The target is the dUTPase of Apilactobacillus, and the binder is a nanobody.

Target sequence: MFNFEEMLKKSVADFRLSEQKSNFAVNKNNRLQKAYINLDISLSRLAKDSKRFSILSNSNMNIDITNYKNTMIKDFTESMNLFFLVANLKNWNHLIIISDDEQNKLFKNKADKEFSNVYLVIKKMMINSFFNHSEKDFTYAWKIFNKFGIVDMNLSIDDISKEFFNKN

Starting nanobody: EVQLVESGGGLVQPGGSLTLSCAASGFTFSDSIMAWYRQAPGKKRELVAAILRYDLQLYMDSVKGRFTISRDNAKNSVYLQMNSLRAEDTAVYYCARFKDLSGEVASWGQGTLVTVSS

Co-folded model of the target and the binder:
Amino acid sequence: MFNFEEMLKKSVADFRLSEQKSNFAVNKNNRLQKAYINLDISLSRLAKDSKRFSILSNSNMNIDITNYKNTMIKDFTESMNLFFLVANLKNWNHLIIISDDEQNKLFKNKADKEFSNVYLVIKKMMINSFFNHSEKDFTYAWKIFNKFGIVDMNLSIDDISKEFFNKN
Amino acid sequence: EVQLVESGGGLVQPGGSLTLSCAASGFTFSDSIMAWYRQAPGKKRELVAAILRYDLQLYMDSVKGRFTISRDNAKNSVYLQMNSLRAEDTAVYYCARFKDLSGEVASWGQGTLVTVSS
């Protein structure tokens, strides 16, 4: 299971360190909008790199197994960090914490035959949480995003956790 | 009961071609990640190719351009087309079902021997 408490602590610490290193005078009026836009970009990158939504099919594309896995883990982890950033800016950190029991139930769901719809629902609920200030829509987007990665994309919790905590 | 049964192995000359088949039963085949592994004598079993949901194909570097993985969901079967075979391709080839993209295998077949020799 994910240790979201430890992940969130690391993400908050990393964000504060990044602000200290930046000579950027943070414009608080635009921070939330920029965080949502970057979350949107990161989700789109995950979808693009998954190779699962291509309109132009190429069955002879020789994709390297190791590179594919590493790219997917990296893109998923980037989106996780941006979910954490949005939560921190909205004082929604408590919505990130999903108990081990709830994670077990979430990750036992079957892979969705309407796979593309799941991705679009994540985008819809994430964007609604910005416009409607909706904790429920944010929580739903976060839960479905984690299900999408683990169940629909078959990503490993251990691989994601190792990438997230990067031993540098 | 999950079963994976390989066929199509045999003796072939260098530069030749062979098609391996794996018949699957006991699980929802169309939802699964299927893979081919091989094990040469005295060597570790290694991943050769994988096919994900919606037929995304992944390969190890040494077989790219020579091998093609495919699946037929109507026949619950996965295939490995092997072209331009080399002596180093000699191995027992195993059909496998992945648990996830970590490479953890949930189910193995019994294997089929491919020998590339003059």
């Amino acid at each position: 299971m994910f240790n979201f408490e430890e992940m969130l602590k690391k993400s908050v610490a990393d964000f504060r360190l990044s602000e200290q290193k930046s000579n950027f005078a943070v414009n608080k009026n635009n921070r939330l909008q920029k965080a949502y836009i970057n979350l949107d970009i990161s989700l789109s990158r995950l979808a693009k790199d998954s190779k699962r939504f291509s309109i132009l099919s190429n069955s002879n594309m020789n994709i390297d197994i190791t590179n594919y896995k590493n790219t997917m883990i990296k893109d998923f982890t980037e989106s996780m960090n941006l979910f954490f950033l949005v939560a921190n800016l909205k004082n929604w950190n408590h919505l990130i914490i999903i108990s081990d029991d709830e994670q077990n139930k979430l990750f036992k769901n079957k892979a969705d035959k309407e796979f593309s719809n799941v991705y679009l629902v994540i985008k819809k609920m994430m964007i609604n949480s910005f416009f409607n200030h909706s904790e429920k829509d944010f929580t739903y987007a976060w839960k479905i995003f984690n299900k999408f990665g683990i169940v629909d994309m078959n990503l490993s919790i251990d691989d994601i956790s190792k990438e997230f905590f990067n031993k540098n | 009961e999950v079963q994976l049964v390989e066929s199509g192995g045999g003796l072939v000359q260098p530069g030749g071609s062979l098609t391996l088949s794996c018949a699957a039963s006991g699980f929802t085949f169309s939802d699964s990640i299927m893979a081919w592994y091989r094990q040469a004598p005295g060597k570790k079993r290694e991943l050769v190719a994988a096919i994900l949901r919606y037929d995304l194909q992944l390969y190890m570097d040494s077989v790219k351009g020579r091998f093609t993985i495919s699946r037929d969901n109507a026949k619950n079967s996965v295939y490995l087309q092997m072209n331009s075979l080399r002596a180093e391709d000699t191995a027992v080839y195993y059909c496998a079902r992945f648990k996830d993209l970590s490479g953890e295998v949930a189910s193995w077949g019994q294997g089929t021997l491919v020998t590339v020799s003059s």

The site spans target helix residues such as Ile65, Tyr68, Lys69 and Phe115, and loops around Arg52, Ile63, Lys113 and Asn154. Numbering runs sequentially along each chain, not by an antibody scheme. All structures and outcomes here are computed, not measured. Each step alters the working design, the best so far; substituted residues are always the binder's, and the residues they touch are the target's.

Binder Arg53, in CDR2, touches target Ala111 and hydrogen-bonds to Val151, Asp152 and Asn154, while Gln57 grazes Asn60, Met61 and Ile63. Is predicted binding worse with threonine in place of Arg53 and proline in place of Gln57?

Result: No, it is better, and both are kept. Thr53 makes a backbone hydrogen bond to Arg52, and Pro57 stays peripheral. Proline may stiffen the loop, but neither substitution is tested alone.

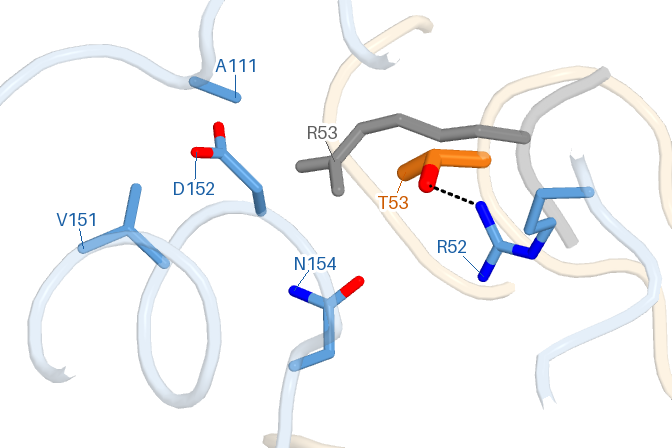
Threonine (orange) in place of Arg53 (gray), with target Arg52, Ala111, Asp152 and Asn154 (blue). Each close-up shows one of several predicted models, with close polar atoms joined by dashes; the discussion ignores those that don't recur across predictions.

Binder Leu52 rests on target Arg52 and Tyr68; Leu101, in CDR3, touches Tyr68 and pairs backbones with Asn154. With lysine in place of Leu52 and tyrosine in place of Leu101, is modelled binding tighter or looser?

Result: Far looser, with no reliable pose. Charge repulsion from Arg52 or crowding by the ring could be responsible.

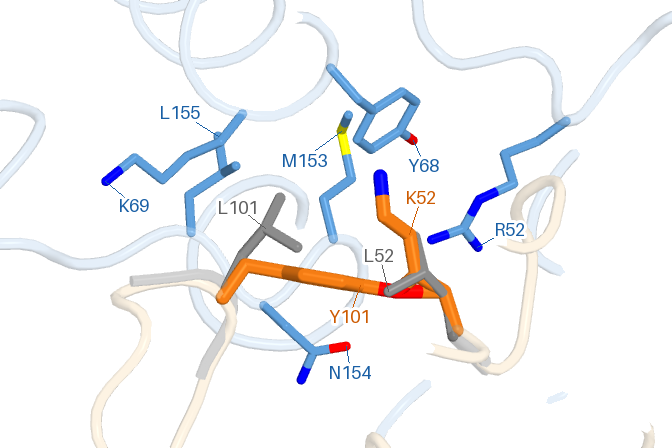
Lysine in place of Leu52 and tyrosine in place of Leu101, laid onto the earlier pose near target Arg52, Tyr68 and Asn154.

Binder Leu56, in CDR2, lies against target Lys51, Arg52 and Tyr68. Is it fair to say that glutamine in place of Leu56 improves predicted binding?

Result: No, it worsens it. Gln56 keeps only Lys51, and binder Leu52 and Thr53 lose Arg52, despite some gains elsewhere. This patch probably prefers a nonpolar side chain.

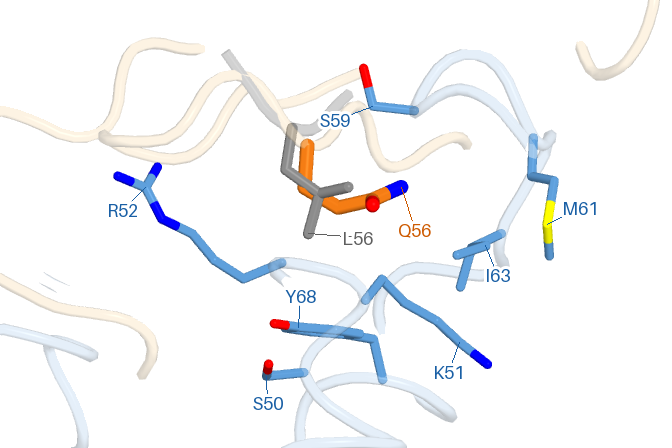
Glutamine in place of Leu56, near target Lys51, Arg52 and Tyr68.

Binder Tyr59 touches target Asn62 and pairs backbones with Ile63. What is the computed effect of tryptophan in place of Tyr59?

Result: No meaningful shift, so tyrosine stays. Trp59 keeps both contacts and adds a backbone bond to Ile65. Backbone pairing seems to accommodate either ring.

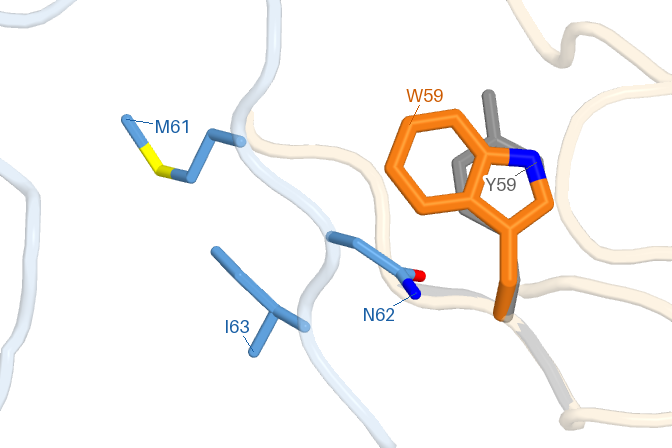
Tryptophan in place of Tyr59, near target Asn62 and Ile63.

Binder Leu58 nestles against target Ile63, Ile65 and Tyr68, while Pro57 skims Met61 and Ile63, and Phe98 skims Ile65. Is the nanobody expected to hold on as well with tyrosine in place of Pro57 and isoleucine in place of both Leu58 and Phe98?

Result: No, far less well, and it cannot be placed with confidence. Disturbed hydrophobic packing at position 58 is one possible cause.

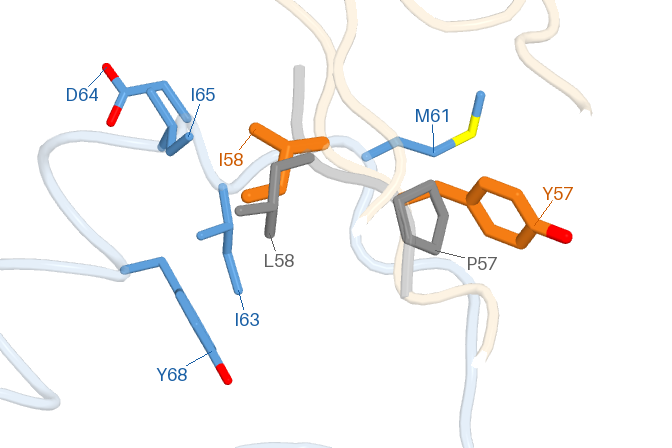
Tyrosine in place of Pro57 and isoleucine in place of Leu58, near target Ile63, Ile65 and Tyr68.

Binder Tyr54, in CDR2, touches target Lys113 and Phe115 and hydrogen-bonds to the Asp112 backbone. Does arginine in place of Tyr54 make a better or worse predicted binder?

Result: A better one, and it is kept. Arg54 bonds to the Lys113 backbone and still meets Phe115; binder Tyr59 and Met60 gain contacts with Ile65, and Leu101 with Asn154. Arginine plausibly suits this loop because it can reach backbone carbonyls while lying against a ring.

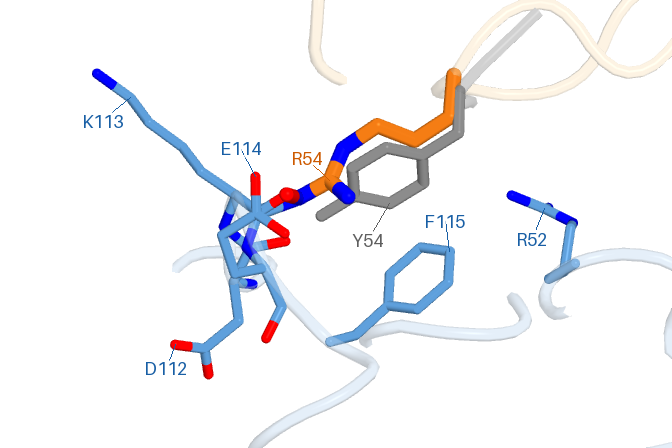
Arginine in place of Tyr54, near target Asp112, Lys113 and Phe115.

Binder Thr53 bonds to target Arg52, Tyr59 to Ile63 and Ile65, and Leu101 to Asn154. Is modelled binding worse with phenylalanine in place of both Thr53 and Leu101, and tryptophan in place of Tyr59?

Result: Yes, far worse, with no dependable pose. Trp59 is tolerated in an earlier step, so suspicion falls on the bulky phenylalanines.

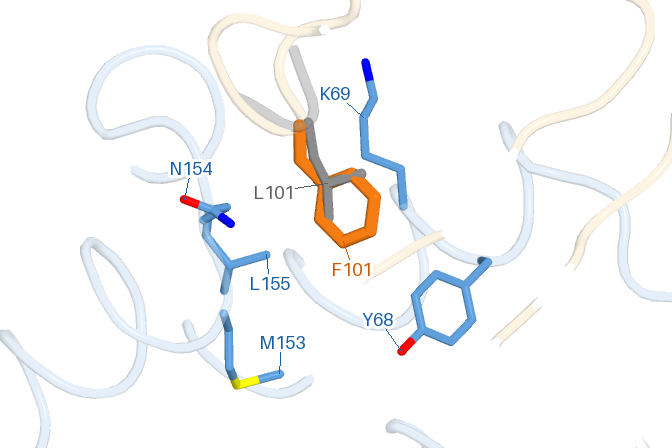
Phenylalanine in place of Leu101, near target Tyr68, Lys69 and Asn154.

In CDR3, Leu101 sits against target Tyr68 and Asn154, Phe98 grazes Ile65, and Ser102 grazes Lys69, Ser156 and Asp159. Do leucine in place of Phe98, serine in place of Leu101 and glutamine in place of Ser102 tighten or loosen predicted binding?

Result: They loosen it greatly, leaving the pose uncertain. Small, polar serine may forfeit leucine's packing, though the other substitutions could contribute.

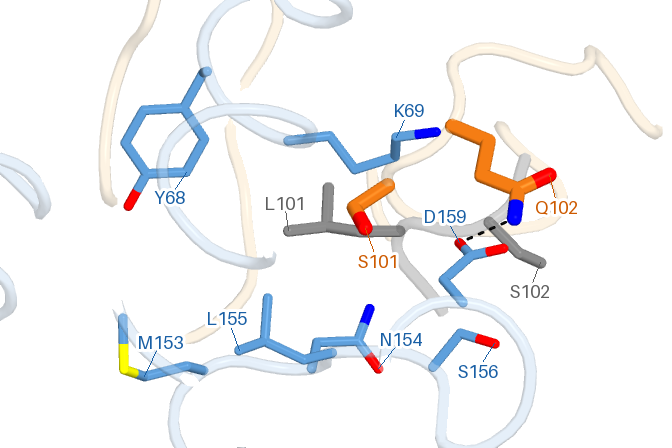
Serine in place of Leu101 and glutamine in place of Ser102, near target Tyr68, Asn154 and Ser156.

Binder Ile33, in CDR1, touches target Asn154. Would you agree that valine in place of Ile33 improves computed binding?

Result: No, it is about equal, and isoleucine stays. Val33 still reaches Asn154, which gains a hydrogen bond from binder Thr53. The extra carbon appears dispensable.

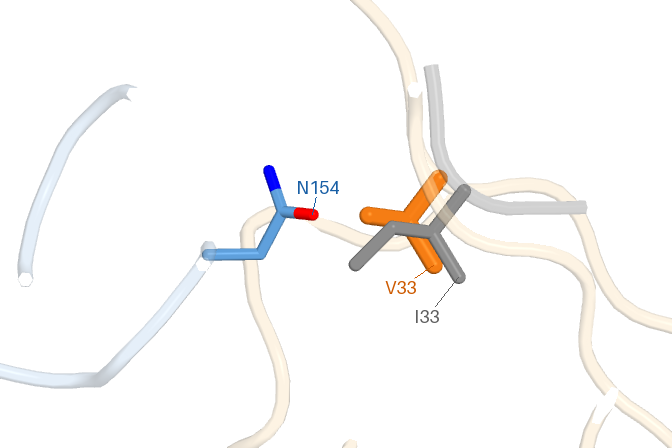
Valine in place of Ile33, near target Asn154.

Binder Ile33 meets target Asn154; Leu56 covers Lys51, Arg52, Ile63 and Tyr68; Tyr59 pairs with Ile63 and Ile65. What is predicted for leucine in place of Ile33, glutamate in place of Leu56 and glycine in place of Tyr59?

Result: A large reduction in binding, and the pose shifts. Leu33 keeps Asn154, but Glu56 only brushes Arg52, Gly59 loses the backbone pairing, and binder Leu58 leaves Ile65. Lost nonpolar packing and a floppier strand probably both matter.

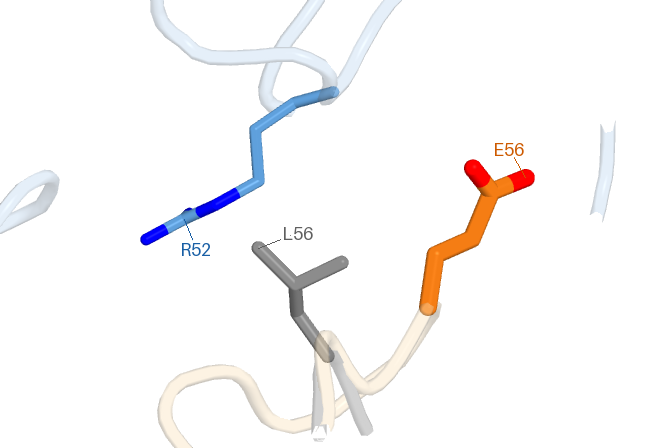
Glutamate in place of Leu56, near target Arg52, with the old binder laid onto the new pose.

Besides their backbone bonds, binder Tyr59 leans on target Asn62, and Leu101 on Tyr68 and Asn154. Does the modelled grip hold with isoleucine in place of Tyr59 and alanine in place of Leu101?

Result: No, it is far weaker, and no trustworthy pose emerges. The side chains may help position those backbone bonds.

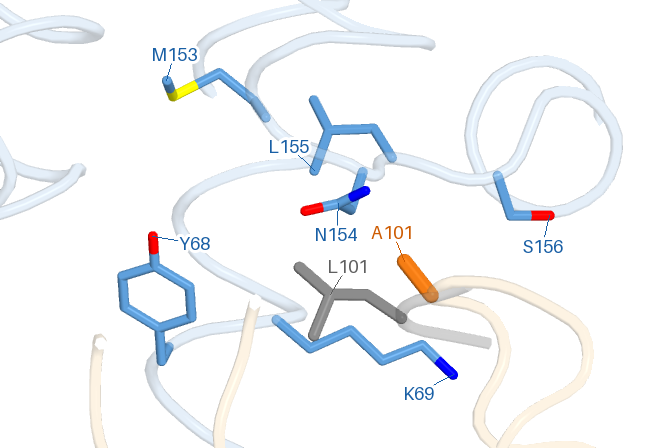
Alanine in place of Leu101, near target Tyr68 and Asn154.

Binder Asp31, in CDR1, has no lasting contact with the target. Does glutamate in place of Asp31 make a better or worse predicted binder?

Result: Neither, and aspartate stays. Glu31 also finds no steady partner, which probably explains the indifference.

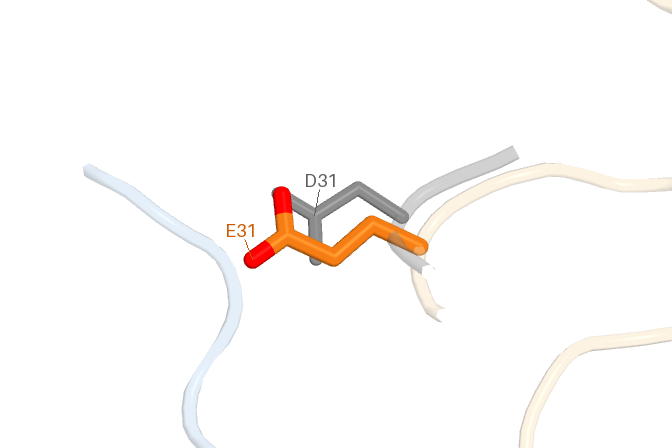
Glutamate in place of Asp31, with no target residue close enough to draw.

Binder Arg54 engages target Lys113 and Phe115, while Ser102 skims Lys69, Ser156 and Asp159. Is computed binding worse with tyrosine in place of Arg54 and threonine in place of Ser102?

Result: Yes, far worse, with no settled pose. The earlier working design with Tyr54 does have one and differs only at position 102, so threonine's branching may disturb CDR3.

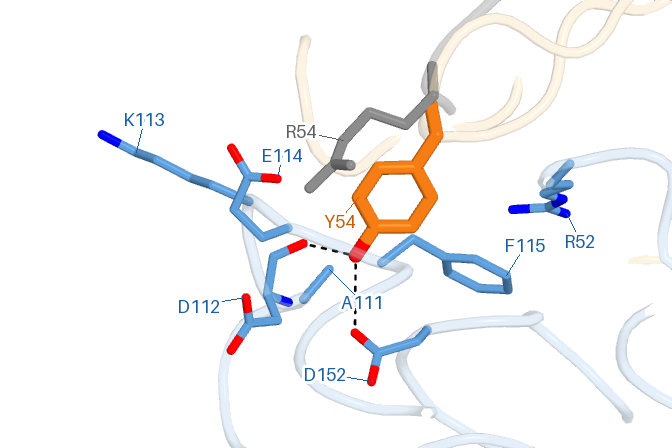
Tyrosine in place of Arg54, near target Asp112, Lys113 and Phe115.

Binder Asp31, and Gly103 and Ala106 in CDR3, lack steady target contacts. With glutamate in place of Asp31, phenylalanine in place of Gly103 and leucine in place of Ala106, is predicted binding tighter or looser?

Result: Tighter, and all three join the working design. Phe103 lies on Ile65 and Lys69, and binder Leu101 gains a backbone bond to Lys69. Glu31 merely grazes Lys110 and Leu106 has no steady contact, so the ring's added nonpolar packing is the likeliest cause, though it is not tested alone.

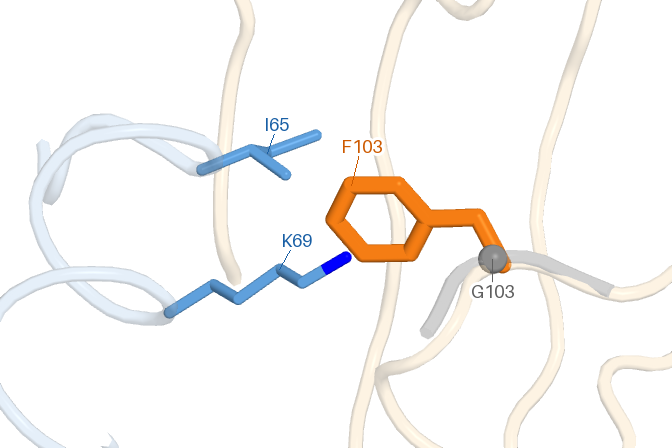
Phenylalanine in place of Gly103, near target Ile65 and Lys69.

Binder Thr53 bonds to target Arg52 and Tyr59 to Ile63 and Ile65, while Ser102 brushes Lys69, Ser156 and Asp159. Is it true that tyrosine in place of Thr53, arginine in place of Tyr59 and glutamate in place of Ser102 improve modelled binding?

Result: No, it is far worse, and the pose is unresolved. Crowding at position 53 or repulsion between Glu102 and target Asp159 is conceivable.

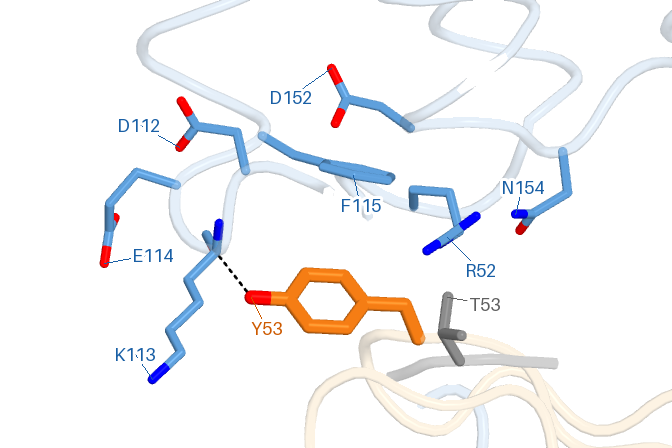
Tyrosine in place of Thr53, near target Arg52, Phe115 and Asn154.

Binder Arg54 bonds to the backbone of target Asp112 and Lys113, Leu56 covers Lys51, Arg52, Ile63 and Tyr68, and Tyr59 pairs with Ile63 and Ile65. What is expected from histidine in place of both Arg54 and Tyr59, with lysine in place of Leu56?

Result: A large reduction in predicted binding. His54 loses Lys113, Lys56 loses Ile63 and Tyr68, and His59 loses Ile65. New hydrogen bonds, including those from Lys56 to Lys51 and Asn60, apparently cannot compensate.

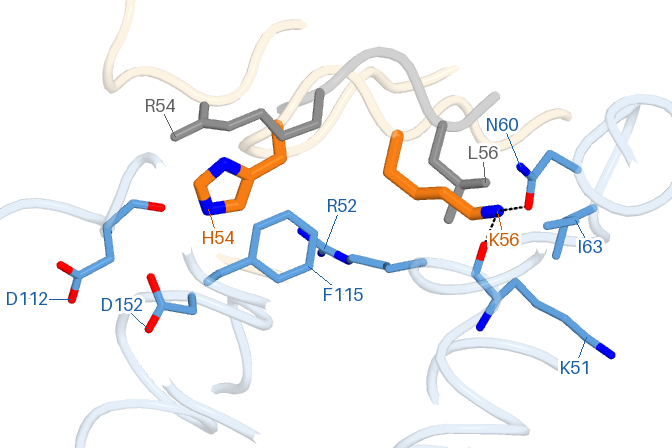
Histidine in place of Arg54 and lysine in place of Leu56, near target Lys51, Asn60, Asp112 and Phe115.

Binder Leu52 and Leu56 share target Arg52 and Tyr68, and Leu56 also reaches Lys51 and Ile63. Is the nanobody predicted to hold on as well with threonine in place of Leu52 and isoleucine in place of Leu56?

Result: No, less well. Thr52 only grazes Asn154, Ile56 loses Ile63, and binder Thr53 moves its backbone bond from Arg52 to Asn154. Leucine's reach and shape probably fill this patch better.

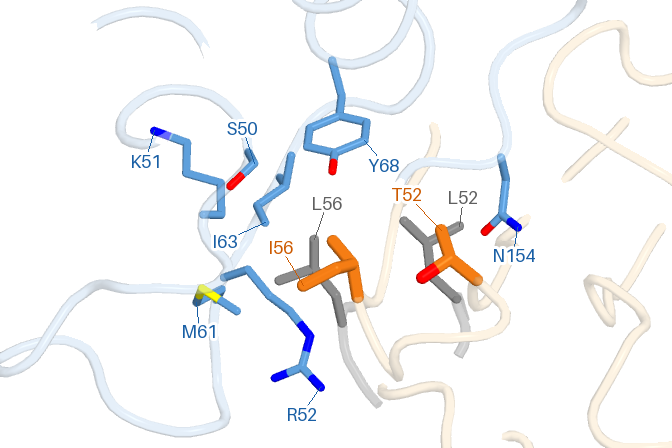
Threonine in place of Leu52 and isoleucine in place of Leu56, near target Arg52, Ile63 and Tyr68.

The best design overall carries Glu31, Thr53, Arg54, Pro57, Phe103 and Leu106. It is predicted to bind far better than the start, with a confidently modelled interface.

Final nanobody: EVQLVESGGGLVQPGGSLTLSCAASGFTFSESIMAWYRQAPGKKRELVAAILTRDLPLYMDSVKGRFTISRDNAKNSVYLQMNSLRAEDTAVYYCARFKDLSFEVLSWGQGTLVTVSS

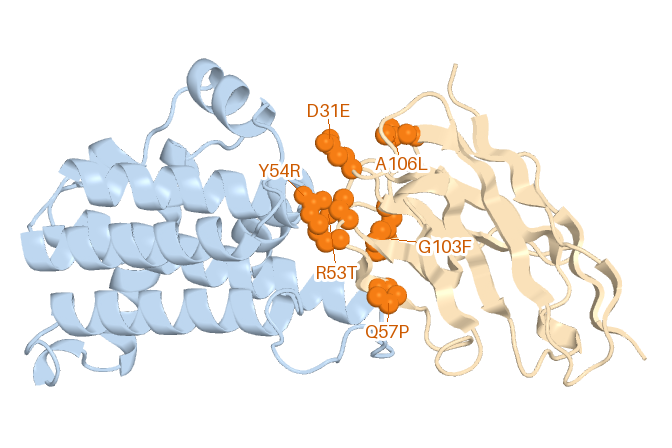
The final complex, with the target pale blue, the binder pale orange and side chains that differ from the start as orange spheres.

What does this target want from a binder? The predictions favor a nonpolar core of binder leucines at 52, 56, 58 and 101 around target Tyr68, with the most direct evidence at 56. They favor backbone pairing on either side, from an aromatic residue at binder position 59 to target Ile63 and Ile65, and from Leu101 to target Asn154. At the edges, they favor arginine at binder position 54 for the target's Lys113 loop and probably phenylalanine at 103 over target Ile65 and Lys69, alongside binder Thr53, Pro57 and Ser102. Binder positions 31 and 33 tolerate conservative substitutions.

The predictions disfavor polar or charged residues at binder position 56 and even threonine at 102. Polar residues at 52, rings at 53, nonaromatic residues at 59 and replacements for Leu101 also look risky, although each is seen only together with other substitutions.